# Nanobody Design Against a Bacterial DUF721 Domain-Containing Protein

The target is a DUF721 domain-containing protein from Bacteria, shown here as a sequence that may be one domain of it.

Target: MEPIAEIIRRVLSRKGLEKGIKEAEVLGKWPQIAGTVLANHAEAVAIEKGILFLRVMDSAWRNELSLLSEELIKKINDDFGEKRVNRIHLI

Starting nanobody, numbered sequentially from the first residue: EVQLQASGGGLVQPGGSLRLSCAASGIPVSKYLMSWYRQAPGKQREVVATILVRGFTEYQDSVEGRFTISRDMAKNTVYLQMNSLKPEDTAVYFCNALDVLNEDENYWGQGTQVTVSS

Structure prediction before any mutation:
Amino acid sequence: MEPIAEIIRRVLSRKGLEKGIKEAEVLGKWPQIAGTVLANHAEAVAIEKGILFLRVMDSAWRNELSLLSEELIKKINDDFGEKRVNRIHLI
Amino acid sequence: EVQLQASGGGLVQPGGSLRLSCAASGIPVSKYLMSWYRQAPGKQREVVATILVRGFTEYQDSVEGRFTISRDMAKNTVYLQMNSLKPEDTAVYFCNALDVLNEDENYWGQGTQVTVSS
């Protein structure tokens, strides 16, 4: 029989991997979730510790997205049915 | 019912000016991305000017410096001031309202004809 310590280690390792996969799913679905207009003006480049990093080159759209941040977070999380993003950072 | 009523088109000589109006009802123009599009015969509809929810404006290169988009919140109306008009500006002009976060809310007005001819 496998020692219980090894079982626990495997479960914890899967949780870490599963979290990384879930965050990568956000980046992959960004164009679908954001829609045509936002995806053309903002690129999802990374997600770290629930912070979604968006690259936005146009200063006008950076200001627009700062206004929309809370609603955009809700839209992302609603699409996944669970909290994947807690904050958006514009770069 | 959402309605966008575009008006102010007409026939004008090259170098002239027109002011288009888009009166909105059923939505506040302040909460939508508001744009003017145009479509010339046999061509695809193209965006010429946009005013963002925060009030910043964007223009197609061919009209920048000549066209100005603005809005009047009290009248719930969006304007397109068109100066130094050229024959290539001849088109049907349409007003559009879009919710950037919910693109199912995408409303179009009827067009208004602008003709620039000597």

Every structure and every binding outcome described here was computed by a predictive model, and none was measured in a laboratory.

## E103→N

Problem: The starting nanobody is the first incumbent. Its E103 lies in CDR3, and the replacement E103→N exchanges a charged side chain for a shorter, neutral but still polar one. Classify the candidate as affinity-enhancing, affinity-reducing or neutral toward the target, as predicted.

Solution: Predicted affinity-reducing, by a large margin, so the starting design remains the incumbent. In it, the binder's E103 rests against the target's G35 and T36, and its side chain hydrogen-bonds to the backbone of T36 and V37. With N103, the model no longer settles on a placement it trusts, so there are no new contacts to compare. A likely reason is that asparagine is too short to replace what glutamate does here.

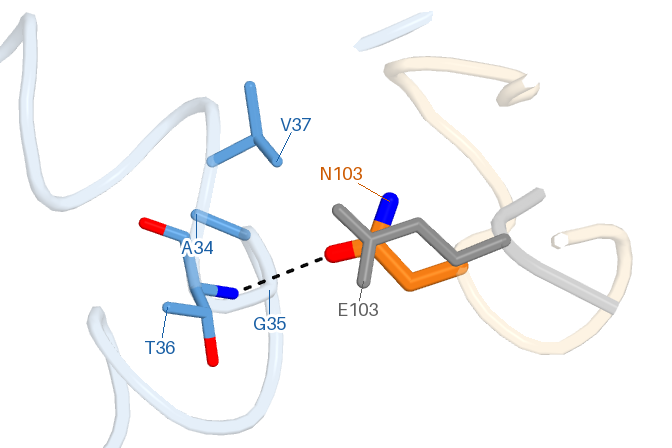
Close-up of E103→N with target residues A34, G35, T36 and V37; the old side chain is gray, the new one orange and the target's residues blue. The close-ups each come from a single predicted structure, whose polar contacts are dashed; a bond that most other predictions lack is treated as absent in the text.

## L33→N

Problem: L33 is in CDR1. The replacement L33→N puts a polar amide where there was a greasy side chain of similar size. Does the candidate bind the target more tightly than the incumbent does, according to the prediction?

Solution: No, it is predicted to bind far less tightly, and the incumbent stays. The binder's L33 packs against W61, a large aromatic residue on the target. Once it becomes N33, the model offers no reliable pose. Since the two side chains are close in size, the loss probably reflects polarity: an amide is a poor partner for a hydrophobic contact.

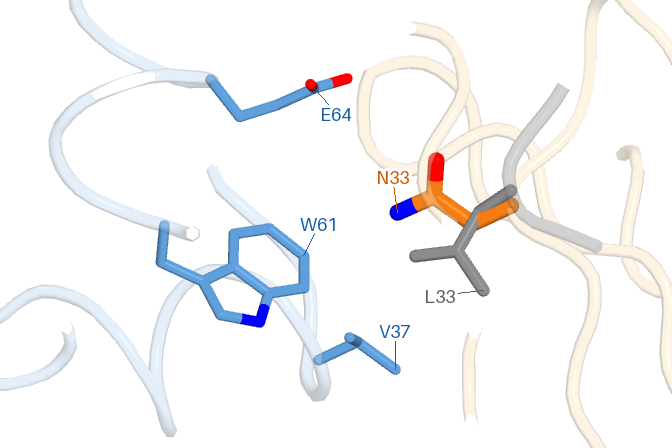
Close-up of L33→N with target residues V37, W61 and E64.

## V53→M

Problem: V53 belongs to CDR2. The replacement V53→M keeps the side chain hydrophobic but makes it longer and more flexible. Should you expect it to leave predicted binding to the target intact, or to change it?

Solution: Change it, for the better, in the prediction; M53 is carried forward in a new incumbent. V53 touches the target's E64 and L67, and its backbone hydrogen-bonds to E64. M53 keeps that backbone bond and the contact with E64 but gives up L67. Elsewhere, the binder's F56 loses its contact with N63, and V100 loses its contact with W61. The listed contacts therefore shrink while the predicted affinity rises, and they do not explain the gain.

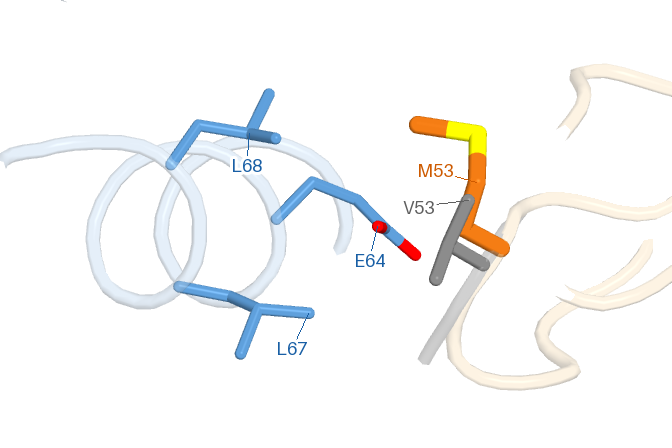
Close-up of V53→M with target residues E64, L67 and L68.

## F56→L

Problem: F56 is also in CDR2. The replacement F56→L trades an aromatic ring for a smaller, branched hydrophobic side chain. Classify the candidate by its predicted effect: affinity-enhancing, affinity-reducing or neutral.

Solution: Affinity-reducing, the model predicts, so the incumbent keeps F56. In the incumbent this phenylalanine packs on the target's A60, and L56 does the same. With the same contact before and after, the contacts give no reason for the decline.

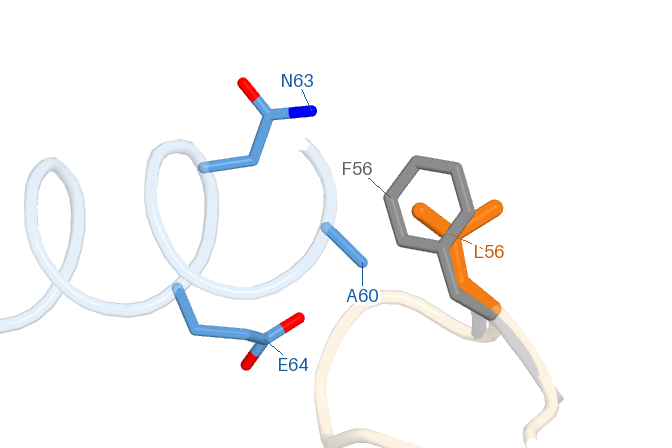
Close-up of F56→L with target residues A60, N63 and E64.

## R54→V with V100→M

Problem: This candidate carries two replacements. R54→V, in CDR2, removes a positive charge and leaves a compact hydrophobic side chain; V100→M, in CDR3, lengthens a hydrophobic one. Does the pair bind the target more tightly than the incumbent, as predicted?

Solution: No, much less tightly by the prediction, and neither replacement is kept. R54 contacts the target's E64 and L67 and makes a backbone hydrogen bond to E64. V54 retains that bond and the L67 contact, but touches N63 instead of packing on E64. V100 sits against V37 and L38; M100 keeps V37, drops L38, and reaches W61 and E64. The binder's M53 also gains L68. Most of these contacts are exchanged rather than lost, so they do not account for so large a drop, and the blame cannot be divided between the two replacements.

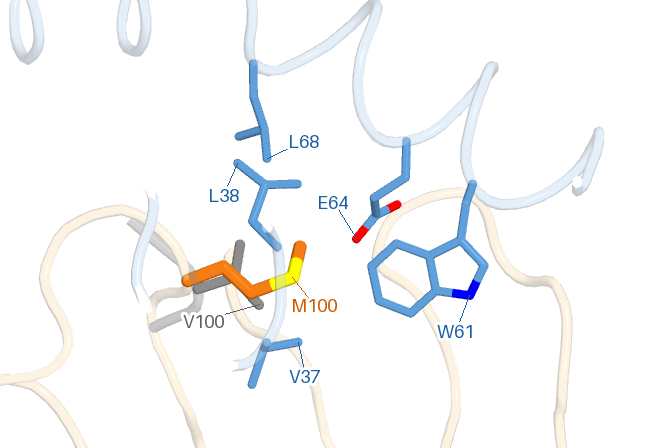
Close-up of V100→M with target residues V37, L38, W61, E64 and L68.

## L101→P

Problem: L101 is in CDR3. The replacement L101→P brings in a smaller side chain whose ring stiffens the backbone. Should you expect predicted binding to stay intact or to change?

Solution: Change, for the worse, and by a large predicted margin; L101 stays in the incumbent. There it packs against the target's L68 and E71, while its backbone hydrogen-bonds to K75. For P101 the model finds no placement it can stand behind. The smaller, more rigid proline probably cannot take over leucine's role at this spot.

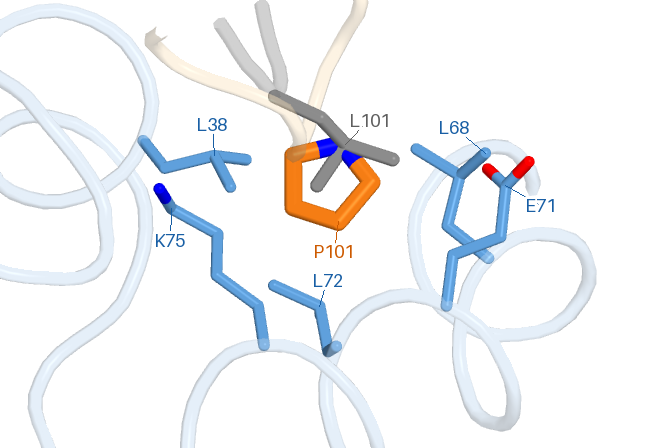
Close-up of L101→P with target residues L38, L68, E71, L72 and K75.

## E58→D

Problem: The binder's E58 is in CDR2. The replacement E58→D preserves the negative charge on a shorter side chain. Classify its predicted effect on affinity as enhancing, reducing or neutral.

Solution: Reducing, and strongly so in the prediction; the incumbent keeps E58. That glutamate hydrogen-bonds to the target's W61, although it also lies near the target's own D58, an unfavorable pairing of like charges. The binder's new aspartate has no lasting contact with the target. A plausible reading is that the shorter acid loses the useful bond to W61 without bringing any charge attraction in return.

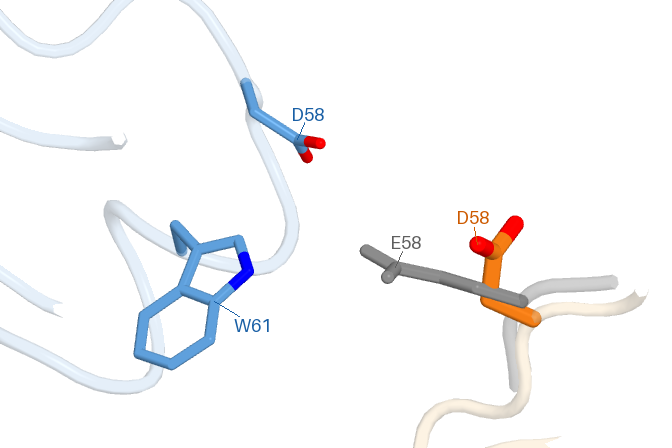
Close-up of E58→D with target residues D58 and W61.

## G55→I with F56→P

Problem: Two neighbors in CDR2 change together. G55→I adds a bulky hydrophobic side chain where there was none, and F56→P swaps an aromatic ring for a compact, rigid one. Does this candidate bind the target more tightly than the incumbent in the prediction?

Solution: No, less tightly as modelled, so both replacements are dropped. G55 has only a marginal contact with the target's E64, whereas I55 packs on A60 and E64. F56's packing on A60 fades to a glancing contact with P56. Around them, the binder's M53 gains L67 and L68 and T57 gains A60, but L52 loses A60 and R54 loses its packing on E64. The like-charge approach between the binder's E58 and the target's D58 also disappears. One possibility is that the added bulk disturbs neighboring contacts, but the two replacements cannot be judged separately.

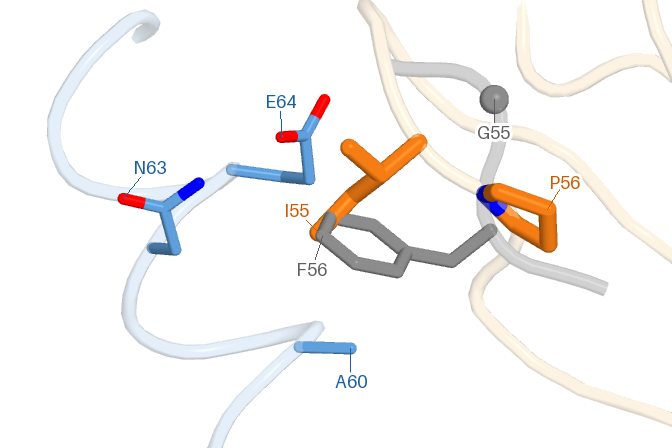
Close-up of G55→I and F56→P with target residues A60, N63 and E64.

## F56→A

Problem: Position 56 in CDR2 comes up again, now alone. The replacement F56→A cuts the aromatic side chain down to a single methyl group. Should you expect predicted binding to hold steady or to change?

Solution: Change it, for the better, by the model's estimate, and A56 joins M53 in the new incumbent. F56 packs on the target's A60; A56 only grazes it. The improvement comes despite less contact, so the contacts do not explain it. Nor is it a simple matter of size, because the intermediate leucine is predicted to be worse than phenylalanine.

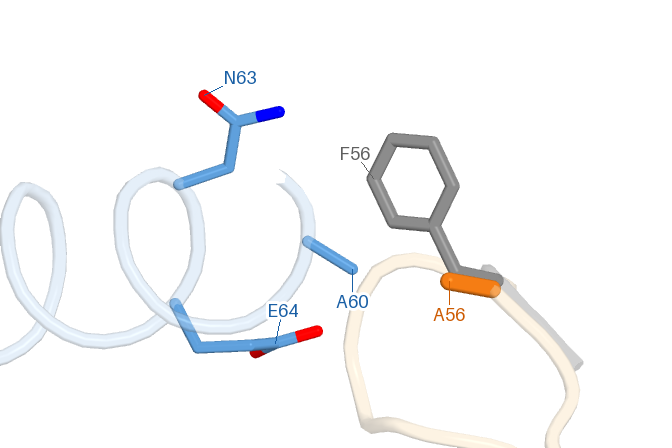
Close-up of F56→A with target residues A60, N63 and E64.

## L33→N with L98→F

Problem: This candidate joins L33→N in CDR1, now tried on the updated incumbent, to L98→F in CDR3, which exchanges a leucine for a larger aromatic side chain. Classify the pair as affinity-enhancing, affinity-reducing or neutral in the prediction.

Solution: Affinity-reducing, with a large predicted loss; the incumbent is unchanged. Its L33 packs on the target's W61 and its L98 on V37. With N33 and F98 together, the model has no dependable pose. L33→N alone is also predicted to be severely harmful, which may suffice to explain this result, so L98→F remains unjudged.

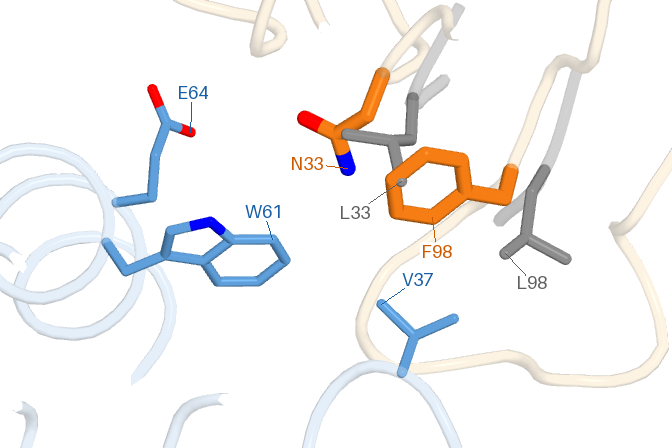
Close-up of L98→F and L33→N with target residues V37, W61 and E64.

## M53→P

Problem: M53, in CDR2, came in with an earlier incumbent. The replacement M53→P gives up its long, flexible side chain for a short, rigid ring. Does the candidate bind the target more tightly than the incumbent, as computed?

Solution: No, less tightly in the computed ranking, and M53 stays. M53 packs on the target's E64 and hydrogen-bonds to it through its backbone. P53 still packs on E64 but lacks the bond. The binder's V100 also shifts, gaining W61 and losing V37. Loss of the backbone bond is a reasonable explanation for the decline.

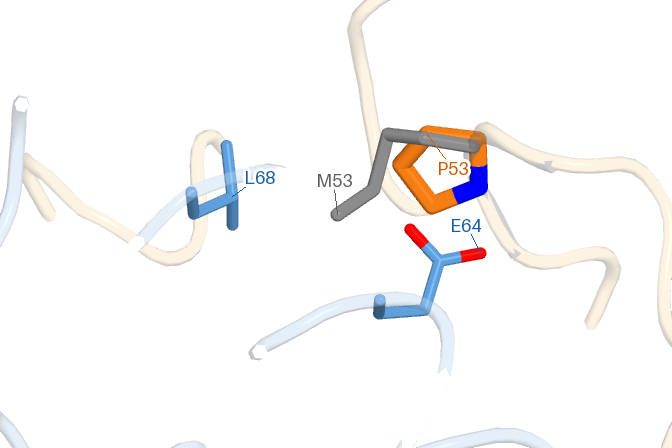
Close-up of M53→P with target residues E64 and L68.

## R54→A with E58→R

Problem: Two CDR2 positions change at once. R54→A trims a long, positively charged side chain to a methyl group, while E58→R turns a negative charge into a positive one. Should you expect the pair to leave predicted binding intact, or to change it?

Solution: Change it, for the better, in the prediction; A54 and R58 enter the new incumbent alongside M53 and A56. R54 packs on the target's E64 and L67, and A54 keeps only the backbone hydrogen bond to E64. E58 gives up its bond to W61 and its uneasy closeness to the target's D58; in its place, R58 forms a salt bridge with D58. Turning a like-charge encounter into an attraction probably helps, but the gain belongs to the pair, since neither replacement is tested alone.

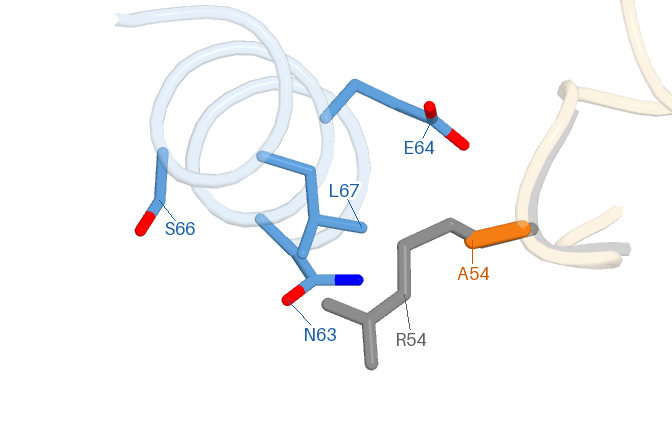
Close-up of R54→A with target residues N63, E64, S66 and L67.

## D99→N

Problem: D99 is in CDR3. The replacement D99→N removes a negative charge while hardly altering size. Classify its predicted effect: affinity-enhancing, affinity-reducing or neutral.

Solution: Neutral, or close to it, in the prediction, and the incumbent keeps D99. Neither the aspartate nor the asparagine holds a stable contact with the target. That fits the result: a change away from the contacts has little to disturb.

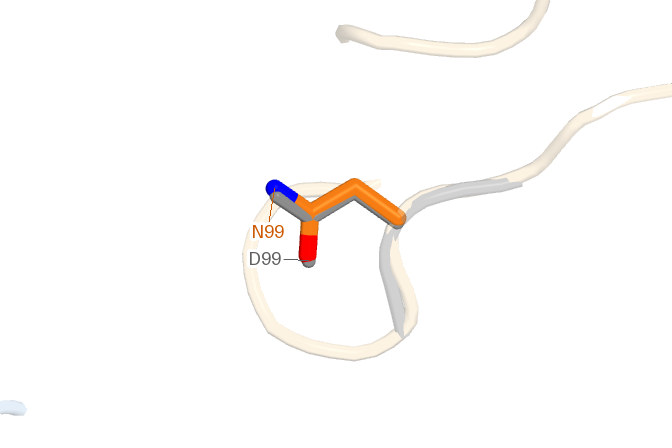
Close-up of D99→N, with no target residue close enough to be drawn.

## G55→M

Problem: G55 in CDR2 is replaced on its own this time. G55→M gives the glycine position a long hydrophobic side chain. Does the candidate bind the target more tightly than the incumbent, by the prediction?

Solution: No, less tightly as predicted, so G55 remains. The glycine has a faint contact with the target's E64, and M55 has no stable contact at all, though the binder's M53 gains L68. The added side chain thus finds no partner on the target; its bulk may simply be unwelcome here.

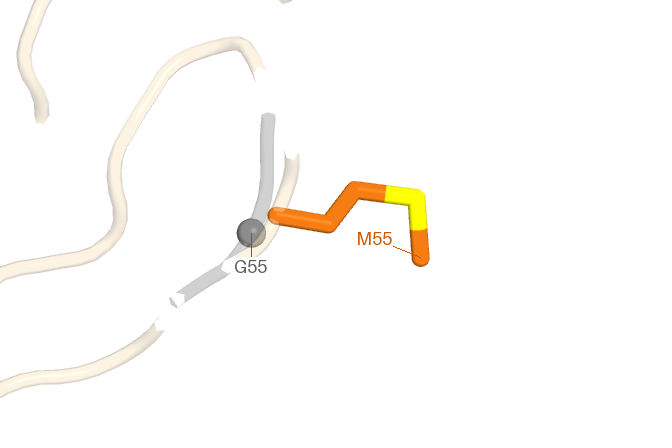
Close-up of G55→M, with no target residue close enough to be drawn.

## L52→E

Problem: L52 is in CDR2. The replacement L52→E places a negative charge where there was a hydrophobic side chain. Should you expect predicted binding to stay intact or to change?

Solution: Change, for the worse, with a large predicted drop; L52 stays. It packs on the target's A60, W61 and E64. E52 keeps W61 and E64 and adds a hydrogen bond to W61, but loses A60 and brings its charge close to the like-charged E64. Elsewhere M53 gains L68, A54 gains E64 and L101 gains K75, while L33 loses W61 and L98 loses V37. Charge repulsion and the loss of hydrophobic contact probably outweigh the gains.

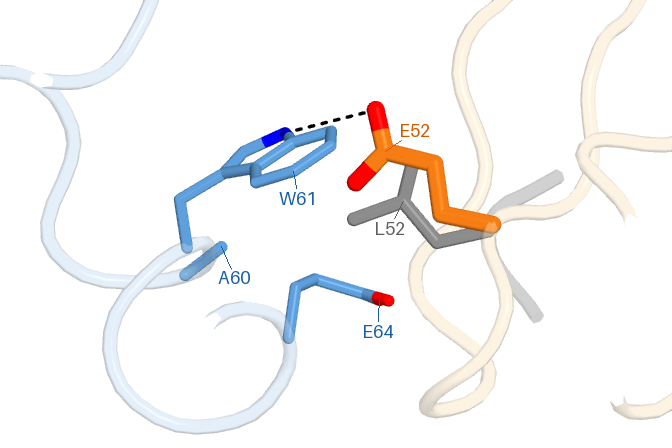
Close-up of L52→E with target residues A60, W61 and E64.

## L52→W

Problem: The same CDR2 leucine now receives a much larger aromatic side chain, L52→W, which stays largely hydrophobic. Classify the candidate's predicted effect as affinity-enhancing, affinity-reducing or neutral.

Solution: Affinity-reducing, again by a large predicted margin, so the incumbent stands. W52 keeps W61 and E64, adds the target's V37 and H41, and loses A60. A54 now packs on E64, G55 gains a backbone hydrogen bond to E64, and M53 swaps its packing on E64 for L68. Yet L33 loses W61 and L98 loses V37, as they do with E52. The tryptophan is probably too large to fit without displacing its hydrophobic neighbors.

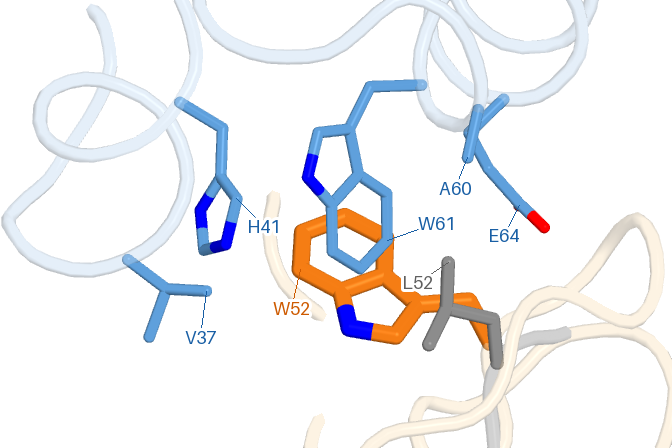
Close-up of L52→W with target residues V37, H41, A60, W61 and E64.

## The resulting design

The overall best is the incumbent carrying V53→M, R54→A, F56→A and E58→R, predicted to bind far better than the starting nanobody.

Final nanobody: EVQLQASGGGLVQPGGSLRLSCAASGIPVSKYLMSWYRQAPGKQREVVATILMAGATRYQDSVEGRFTISRDMAKNTVYLQMNSLKPEDTAVYFCNALDVLNEDENYWGQGTQVTVSS

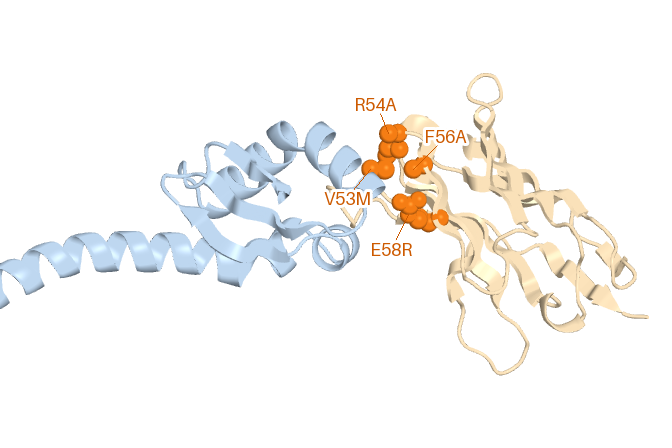
The whole final complex, with the target pale blue, the binder pale orange and the side chains that differ from the start shown as orange spheres.

## What this target wants from a binder

The predictions favor a hydrophobic core facing the target's V37 and W61. Binder positions 33 and 52 should stay leucine: asparagine at 33, and either glutamate or tryptophan at 52, is predicted to be very costly. L98 and V100 belong to the same core, but their replacements were tried only in combination, so their individual needs remain open.

At the edges, particular chemistry matters. Position 103 favors glutamate, which hydrogen-bonds to the backbone of T36 and V37, over the shorter asparagine. Position 101 favors leucine, packed near L68 and E71, over proline. Position 58 sits by the target's acidic D58, where arginine can form a salt bridge; aspartate fares badly there, though arginine's benefit was seen only together with R54→A.

In the rest of CDR2, methionine at 53 is favored over valine and proline, and alanine at 56 over phenylalanine and leucine, for reasons the contacts leave largely unclear. Glycine at 55 is favored over methionine, and isoleucine did no better there when paired with F56→P. Alanine at 54 is acceptable alongside R58. Position 99 appears tolerant of losing its charge.

What to avoid, then, is a polar group in the leucine core, extra negative charge near D58 or E64, proline at 53 or 101, and added bulk at 52 or 55. More contacts alone are a poor guide: several candidates gain some and are still predicted to bind less well.